The target is a lipocalin family protein from Aureivirga, or possibly one domain of it. The site is a stretch of β-strands with hydrophobic side chains, bordered by charged residues and acidic loops. The binder is a 63-residue, three-helix miniprotein.

Target sequence: MKNLFKLLVLIILFTGCSSDDDSNEILDTPPPFSIINTWVVDSQVDGGEEIALNDCNSKYSMEVRGDNTCTVNRYLKNGEGDCINYTSELKWKQNNDGQFHFESDDGYFHAEGILIEDVLFVILFYENEFRRYKMVLN

Starting binder: MERRRLFMARLFASLAADLDPEEEEEFARFFREFVESGDNSDEAWERFLEFAREVVRRRRARR

Modelled complex:
């Protein structure tokens, strides 16, 4: 009886002193967001100004997958006003500075990404031109 | 370390339409502090990243 009571008191004190378990404080930090998601365009930025999207190009998306592949879906109006999907297949990696790089096998199409919270800031490079997009989760 | 400076510049260019004047001034201070450290202060870098996260969180809360 006495030894069991002393053990229970010790267990209670030990349980109450779990504050030196650093993992509990680490668990209060939200987990980092992942690039592996389907991203949809929220806005385009050009020259420090947000550019309004139309009902076609607003459907632009990037599907980033865990096998280091990415499908980019672009949506452009043709000469008849139809909204046409163009699909590109890219590979991606994360650089040591935390930036993401996306590139097609032929190098024709590439992108750089910065993930901050649940927003993916993307710069798409095509020839000697580039476009900046703010991408959000679908 | 020039890669971190490029990261900051790219992020500023992408955020510029979203920043209010006080946030632009804060961004400029974080950029200056990092550059003055010779692009070499991990503490300055982490403070910048937390500022960037806070800007994104503020915008999400407004939507």
């Amino acid at each position: 009886m006495k030894n069991l009571f002393k053990l229970l008191v010790l267990i209670i004190l030990f349980t109450g002193c779990s504050s030196d378990d650093d993992s509990n404080e680490i668990l209060d930090t939200p987990p980092p967001f992942s690039i592996i998601n389907t991203w949809v365009v929220d806005s385009q930025v050009d020259g420090g100004e947000e550019i309004a999207l139309n009902d076609c190009n607003s459907k632009y998306s990037m599907e980033v997958r865990g096998d280091n592949t990415c499908t980019v879906n672009r949506y452009l109006k043709n000469g008849e006003g139809d909204c046409i999907n163009y699909t590109s297949e890219l590979k991606w990696k994360q650089n040591n500075d935390g930036q993401f790089h996306f590139e097609s096998d032929d190098g024709y199409f590439h992108a750089e990404g910065i993930l901050i919270e649940d927003v993916l800031f993307v710069i798409l490079f095509y020839e000697n031109e580039f476009r900046r997009y703010k991408m959000v989760l679908n | 370390m020039e890669r971190r400076r490029l990261f900051m510049a790219r992020l500023f260019a992408s955020l510029a339409a979203d920043l209010d004047p006080e946030e632009e001034e804060e961004f400029a201070r974080f950029f200056r502090e990092f550059v003055e450290s010779g692009d070499n202060s991990d503490e300055a870098w982490e403070r910048f990243l937390e500022f960037a996260r806070e800007v994104v969180r503020r915008r999400r809360a407004r939507r």

At the start, binder helix 1 lies across target Ile114, Ile116, Phe121 and Ile123, while helix 3 reaches the loop holding target Glu117 and Asp118. All structures and binding outcomes here are computed, not measured. Each design is built on and compared with the best so far, called the reference. Substitutions always refer to the binder.

What do L11I and R53Y do to the starting design? Leu11 rests on target Ile114, Ile116 and Phe121, and Arg53 on target Glu117.

Result: The calculation strongly disfavors the pair and finds no reliable binding pose. A β-branched isoleucine may fit the helix and the hydrophobic patch poorly, though the tyrosine could equally be responsible.

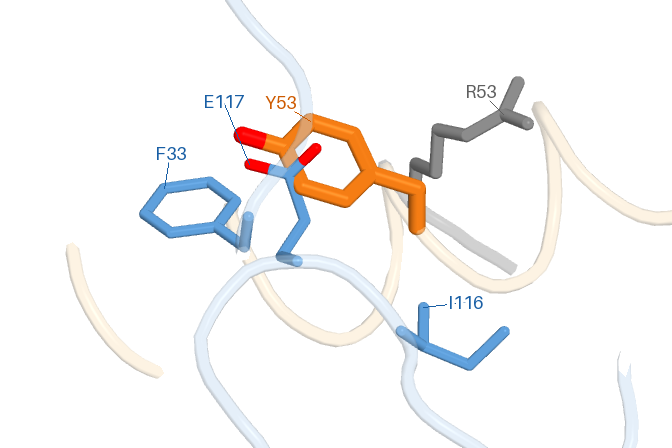
R53Y is overlaid on the earlier pose near target Phe33, Ile116 and Glu117, with the old side chain gray, the new one orange and target residues blue. Each close-up shows one of several predicted models, with close polar atoms joined by dashes; only those that persist from model to model count as bonds in the text.

How do R10S, S14I and A52M fare together? Arg10 hydrogen-bonds to target Gln99 and touches Glu112 and Ile123. Ser14 meets target Phe121, and Ala52 meets target Ile116.

Result: This design scores far above the start and becomes the reference. In a shifted pose, Ser10 touches target Ile123 and hydrogen-bonds to Arg132, Ile14 spans target Phe121, Arg132 and Lys134, and Met52 keeps the contact with Ile116. Binder Leu6 now reaches target Ile123, while binder Arg3 and Arg4 form salt bridges with target Glu112 and Asp97, respectively. A smaller residue at 10 and more hydrophobic surface at 14 and 52 plausibly seat the helices better, but their shares cannot be separated.

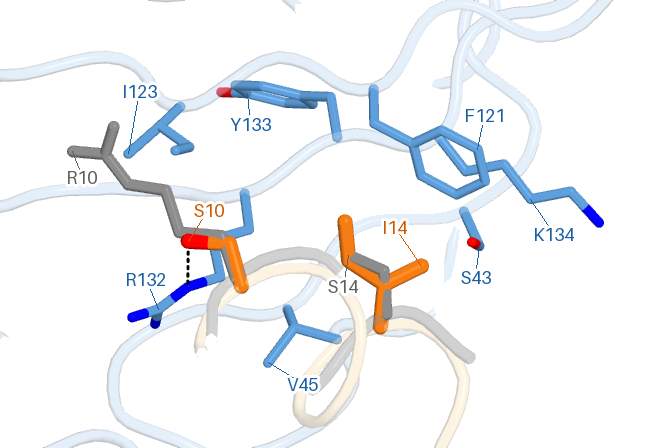
R10S and S14I are shown with target Phe121, Ile123, Arg132 and Lys134.

What happens with R4I, A16V and V56E? Arg4 pairs with target Asp97, Ala16 has no lasting contact, and Val56 lies against target Ile116 and Glu117.

Result: The design underperforms badly in silico, with no dependable pose. It removes a salt bridge and puts an acid beside an acidic loop, either of which could be costly.

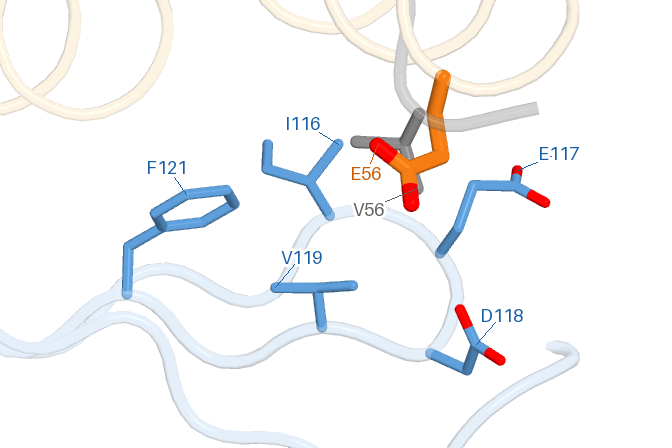
V56E is overlaid on the earlier pose near target Ile116, Glu117 and Asp118.

And R4E with R63Q? Arg4 has its salt bridge to target Asp97, while Arg63 makes no regular contact.

Result: The pair scores far below the reference, and the binder cannot be placed with confidence. Repulsion between the new glutamate and Asp97 is a reasonable guess.

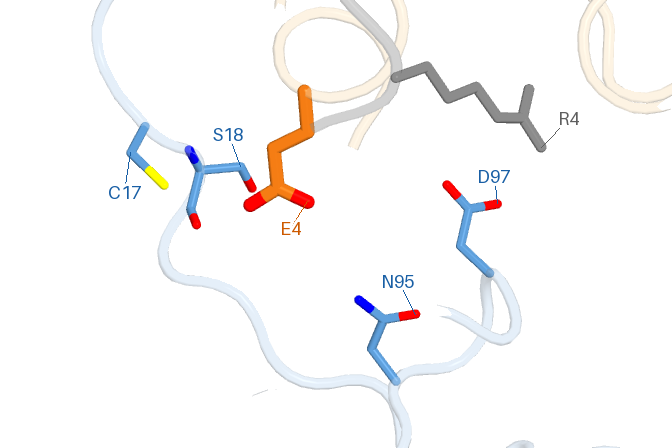
R4E is overlaid on the earlier pose near target Asn95 and Asp97.

What about A13W, I14W and E24I? Ala13 grazes target Val45 and Arg132, Ile14 covers target Phe121, Arg132 and Lys134, and Glu24 has no steady partner.

Result: The calculation heavily disfavors them. Trp13 reaches target Gly48, and Trp14 gains target Val45 but loses Lys134. Ile24 makes no lasting contact. Two adjacent indole rings may be too bulky for this edge of the site.

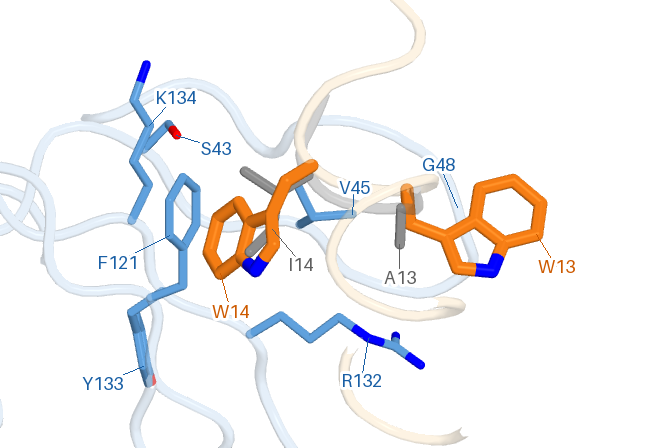
A13W and I14W appear with target Val45, Gly48, Phe121 and Arg132.

How do F12Y and A17P compare with the reference? Neither Phe12 nor Ala17 touches the target consistently.

Result: The design outperforms it in silico and takes over as the reference. Neither new residue makes a steady contact, so the interface does not explain the gain. Proline might reshape the end of helix 1, but that is conjecture.

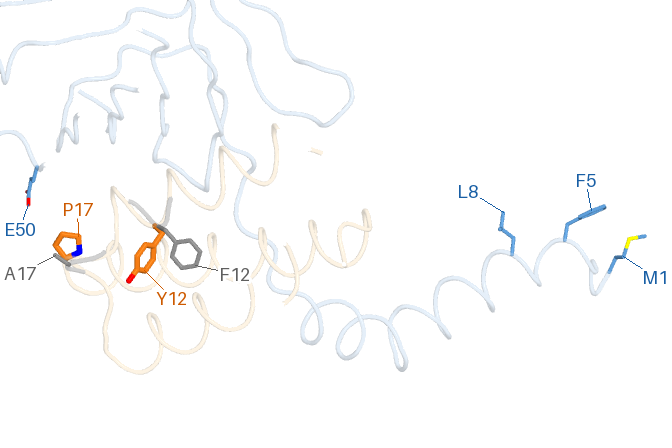
F12Y and A17P are shown with target Met1, Phe5, Leu8 and Glu50.

What follows from S10Q, I14M and R63Q? Ser10 touches target Ile123 and hydrogen-bonds to Arg132, Ile14 sits on target Phe121, Arg132 and Lys134, and Arg63 brushes target Asp118.

Result: The design scores far below the reference. Gln10 keeps the hydrogen bond, Met14 trades target Lys134 for Val45, and Gln63 has no regular partner. As the pose moves, binder Leu6 leaves target Ile123 and Phe125, and binder Trp45 leaves target Ile114. The longer side chains may push helix 1 out of its seat.

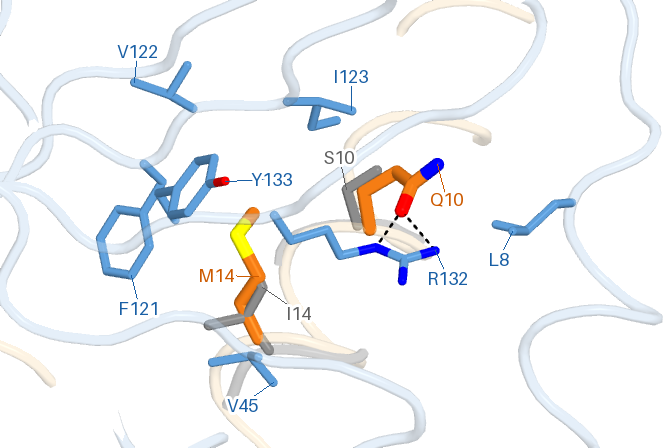
S10Q and I14M appear with target Val45, Phe121, Ile123 and Arg132.

What is the effect of L6K, L15Q and R60F? Leu6 lies on target Ile123, Phe125 and Phe130, and Leu15 on target Phe121. Arg60 forms salt bridges with target Glu117 and Asp118.

Result: The set is strongly disfavored, and no trustworthy pose emerges. Each substitution seems a chemical mismatch, with two polar groups facing hydrophobic surface and an uncharged ring facing two acids.

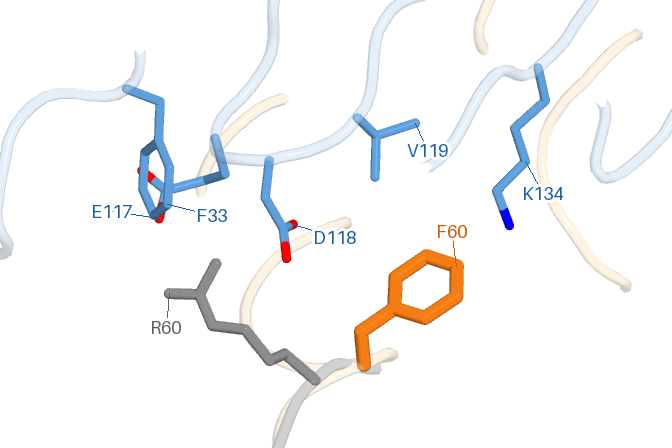
R60F is overlaid on the earlier pose near target Glu117, Asp118 and Val119.

How does the binder respond to R3A, A13F and R60Y? Arg3 now only skims target Asn95, Asp97, Gln99 and Glu112. Ala13 grazes target Val45 and Arg132, and Arg60 bridges the two loop acids.

Result: It underperforms by a wide margin. The pose shifts, with Ala3 barely reaching target Gln99 and Phe13 lying on target Arg132. Tyr60 touches target Val119 and hydrogen-bonds to Lys134, which may be a poor exchange for two salt bridges.

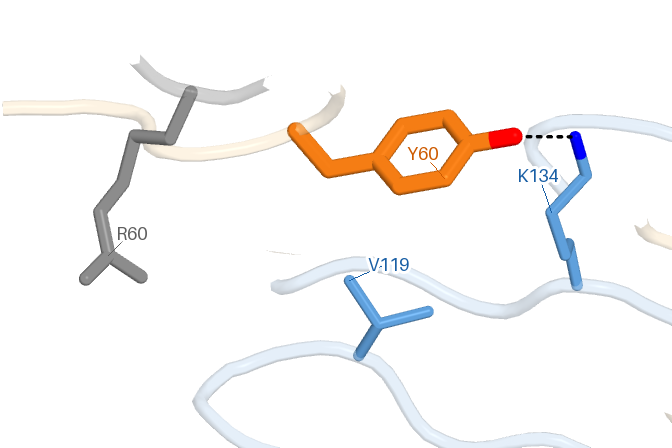
R60Y is shown with target Val119 and Lys134.

Where do R4Q, L49V and R60K lead? Arg4 lightly touches target Asp97 and Gln99, Leu49 lightly touches target Ile114 and Ile116, and Arg60 pairs with target Glu117 and Asp118.

Result: The design scores below the reference. Gln4 and Val49 stay marginal, and Lys60 pairs with Asp118 alone. Arginine's broad guanidinium group is probably better at engaging both acids.

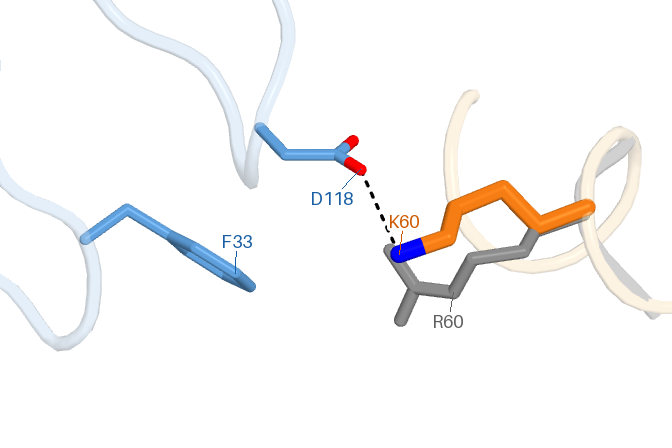
R60K appears with target Phe33 and Asp118.

What if R60K comes with R4K and R53G? Arg60 and Arg4 start as before, and Arg53 lies along target Ile116 and Glu117.

Result: The calculation disfavors this version by a large margin. Lys60 again pairs only with Asp118, Lys4 has no steady contact, and Gly53 hardly reaches the target. Glycine removes packing surface and may also loosen helix 3.

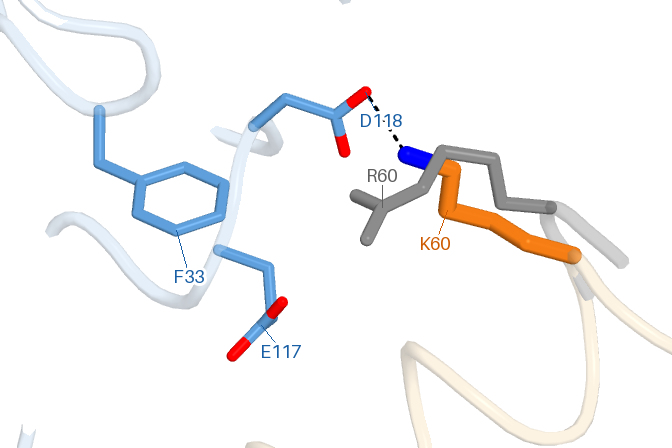
R60K is shown with target Phe33, Glu117 and Asp118.

How about D18N, R53L and R60S? Asp18 has no consistent partner, Arg53 rests on target Ile116 and Glu117, and Arg60 bridges target Glu117 and Asp118.

Result: The design falls far below the reference and has no reliable pose. Losing two positive charges beside the acidic loop is the likeliest cause.

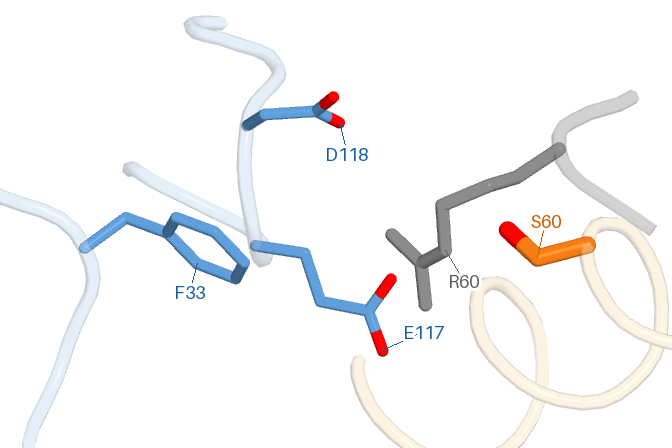
R60S appears with target Phe33, Glu117 and Asp118.

What do L11Y and A13E bring? Leu11 touches target Phe121, and Ala13 sits at the fringe of target Val45 and Arg132.

Result: The pair underperforms in silico. Tyr11 spreads over target Ile114, Phe121 and Ile123 and hydrogen-bonds to Gln99 and the Gly113 backbone, while Glu13 forms a salt bridge with target Arg132. But the pose shifts, and binder Leu6 loses target Ile123 and Phe125. The new contacts seem to come at the expense of existing packing.

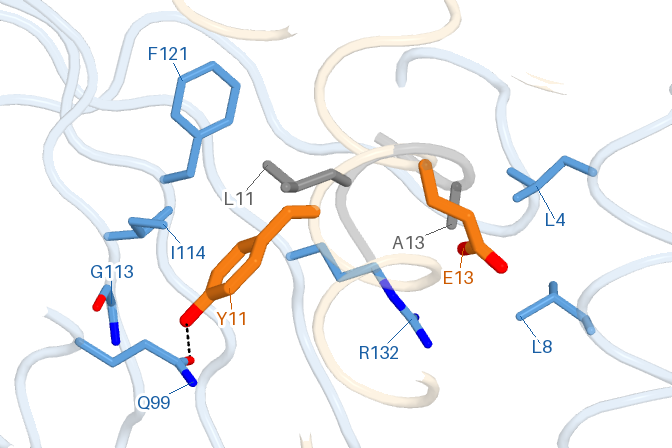
L11Y and A13E are shown with target Gln99, Gly113, Phe121 and Arg132.

And L11Y alongside F7W? Leu11 meets target Phe121, while Phe7 covers target Gln99, Glu112, Gly113, Ile114 and Ile123.

Result: This design scores far below the reference. Tyr11 again hydrogen-bonds to Gln99, and Trp7 moves off Gly113 and Ile114 toward target Phe125. Binder Trp45 loses Ile114 as the pose changes. The two larger rings, one helical turn apart, may compete for space.

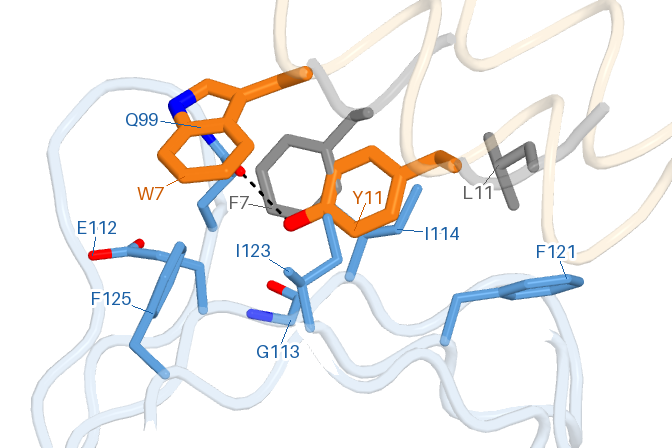
F7W and L11Y appear with target Gln99, Ile114, Phe121 and Phe125.

What comes of R3W, F7Y and R60K? Arg3 skims the region around target Glu112, Phe7 spans target Gln99 to Ile123, and Arg60 holds both loop acids.

Result: The combination is strongly disfavored. In an altered pose, Trp3 lies on target Glu112 and Phe125. Tyr7 hydrogen-bonds to the target Gly113 backbone but loses Gln99 and Glu112, and Lys60 keeps only Asp118. The added hydrogen bond apparently cannot offset the other changes.

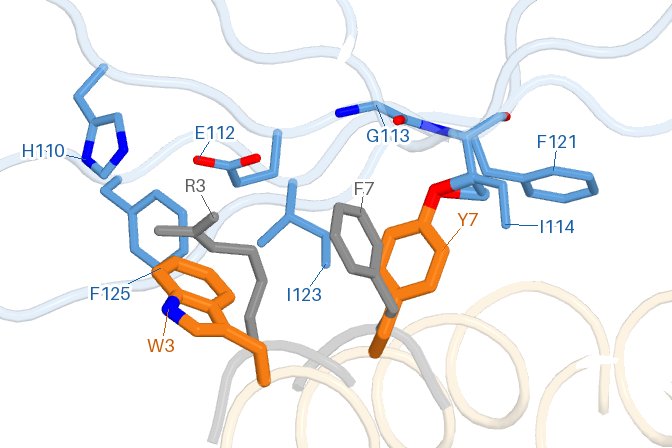
R3W and F7Y are shown with target Glu112, Gly113, Ile114 and Phe125.

How do R3M, L15F and R53E perform? Arg3 has only glancing contacts, Leu15 rests on target Phe121, and Arg53 on target Ile116 and Glu117.

Result: They score below the reference. The binder shifts, Met3 touches target Glu112, and Phe15 leaves Phe121 for target Lys134. Glu53 keeps its neighbors but brings negative charge close to Glu117, which probably contributes.

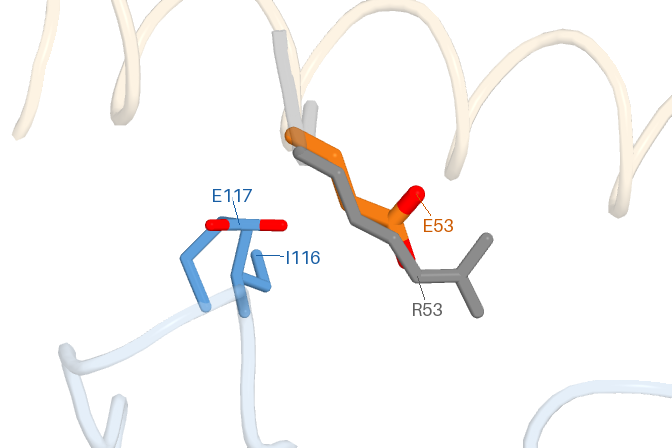
R53E appears with target Ile116 and Glu117.

What happens with L6I and L11Q? Leu6 contacts target Ile123, Phe125 and Phe130, and Leu11 contacts target Phe121.

Result: The design underperforms severely, with no convincing pose. Isoleucine branches closer to the backbone and glutamine is polar, so both may spoil the hydrophobic fit.

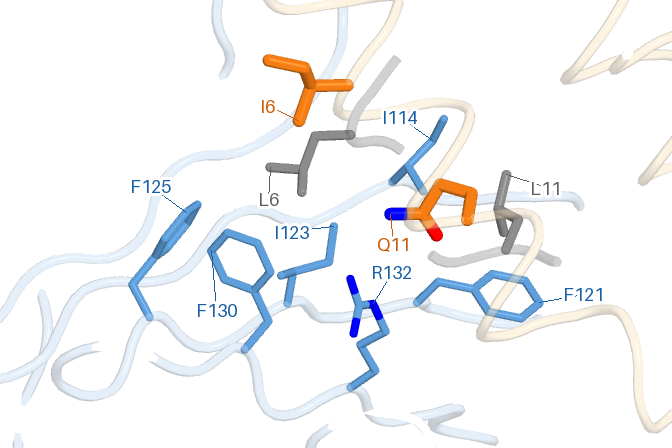
L6I and L11Q are overlaid on the earlier pose near target Phe121, Ile123, Phe125 and Phe130.

What about L6Y with R53Q? Leu6 sits on the same three target residues, and Arg53 on target Ile116 and Glu117.

Result: The calculation disfavors the pair. Tyr6 loses Phe125, hydrogen-bonds to target Arg132 and touches Gly16 and Cys17 in the target's N-terminal stretch. Gln53 keeps only Ile116. The lost contacts with Phe125 and Glu117 may outweigh the new ones.

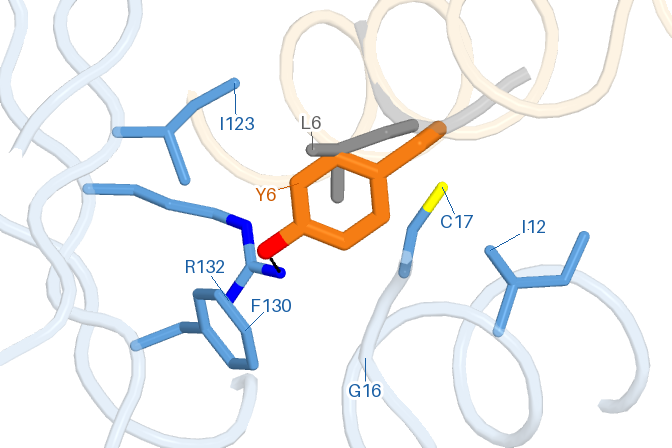
L6Y is shown with target Gly16, Cys17, Ile123, Phe130 and Arg132.

The best design overall carries R10S, S14I and A52M, together with F12Y and A17P. It scores far above the start, and its interface is predicted with confidence.

Final binder: MERRRLFMASLYAILAPDLDPEEEEEFARFFREFVESGDNSDEAWERFLEFMREVVRRRRARR

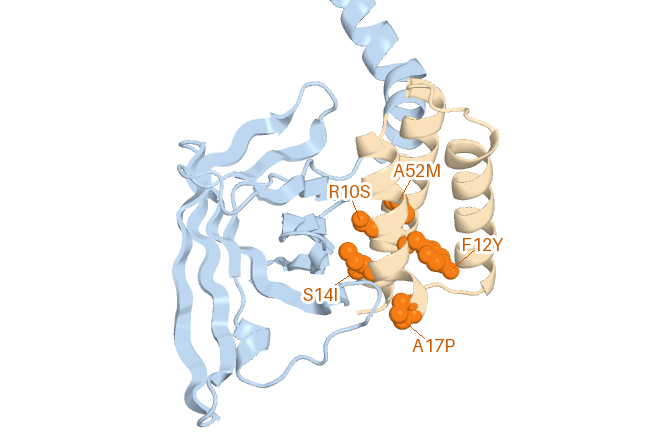
The final complex has the target in pale blue, the binder in pale orange and the side chains that differ from the start as orange spheres.

The predictions favor a closely fitted hydrophobic face on binder helix 1: Leu6 against target Ile123, Phe125 and Phe130, Phe7 over target Gly113, Ile114 and Ile123, and Leu11, Ile14 and Leu15 around target Phe121. They also favor a small polar residue at 10, where serine hydrogen-bonds to target Arg132. On helix 3, hydrophobic Trp45, Met52 and Val56 cover target Ile114 and Ile116, while Arg53, Arg57 and Arg60 meet the acidic loop, with Arg60 pairing with both Glu117 and Asp118.

The calculations argue against larger rings or polar groups on the helix 1 face, acids near the target's acidic loops, and replacing Arg60, even with lysine. Extra hydrogen bonds brought no predicted gain in designs that also lost existing packing. Because every design combined substitutions, these preferences are inferences from patterns, and no position was tested alone.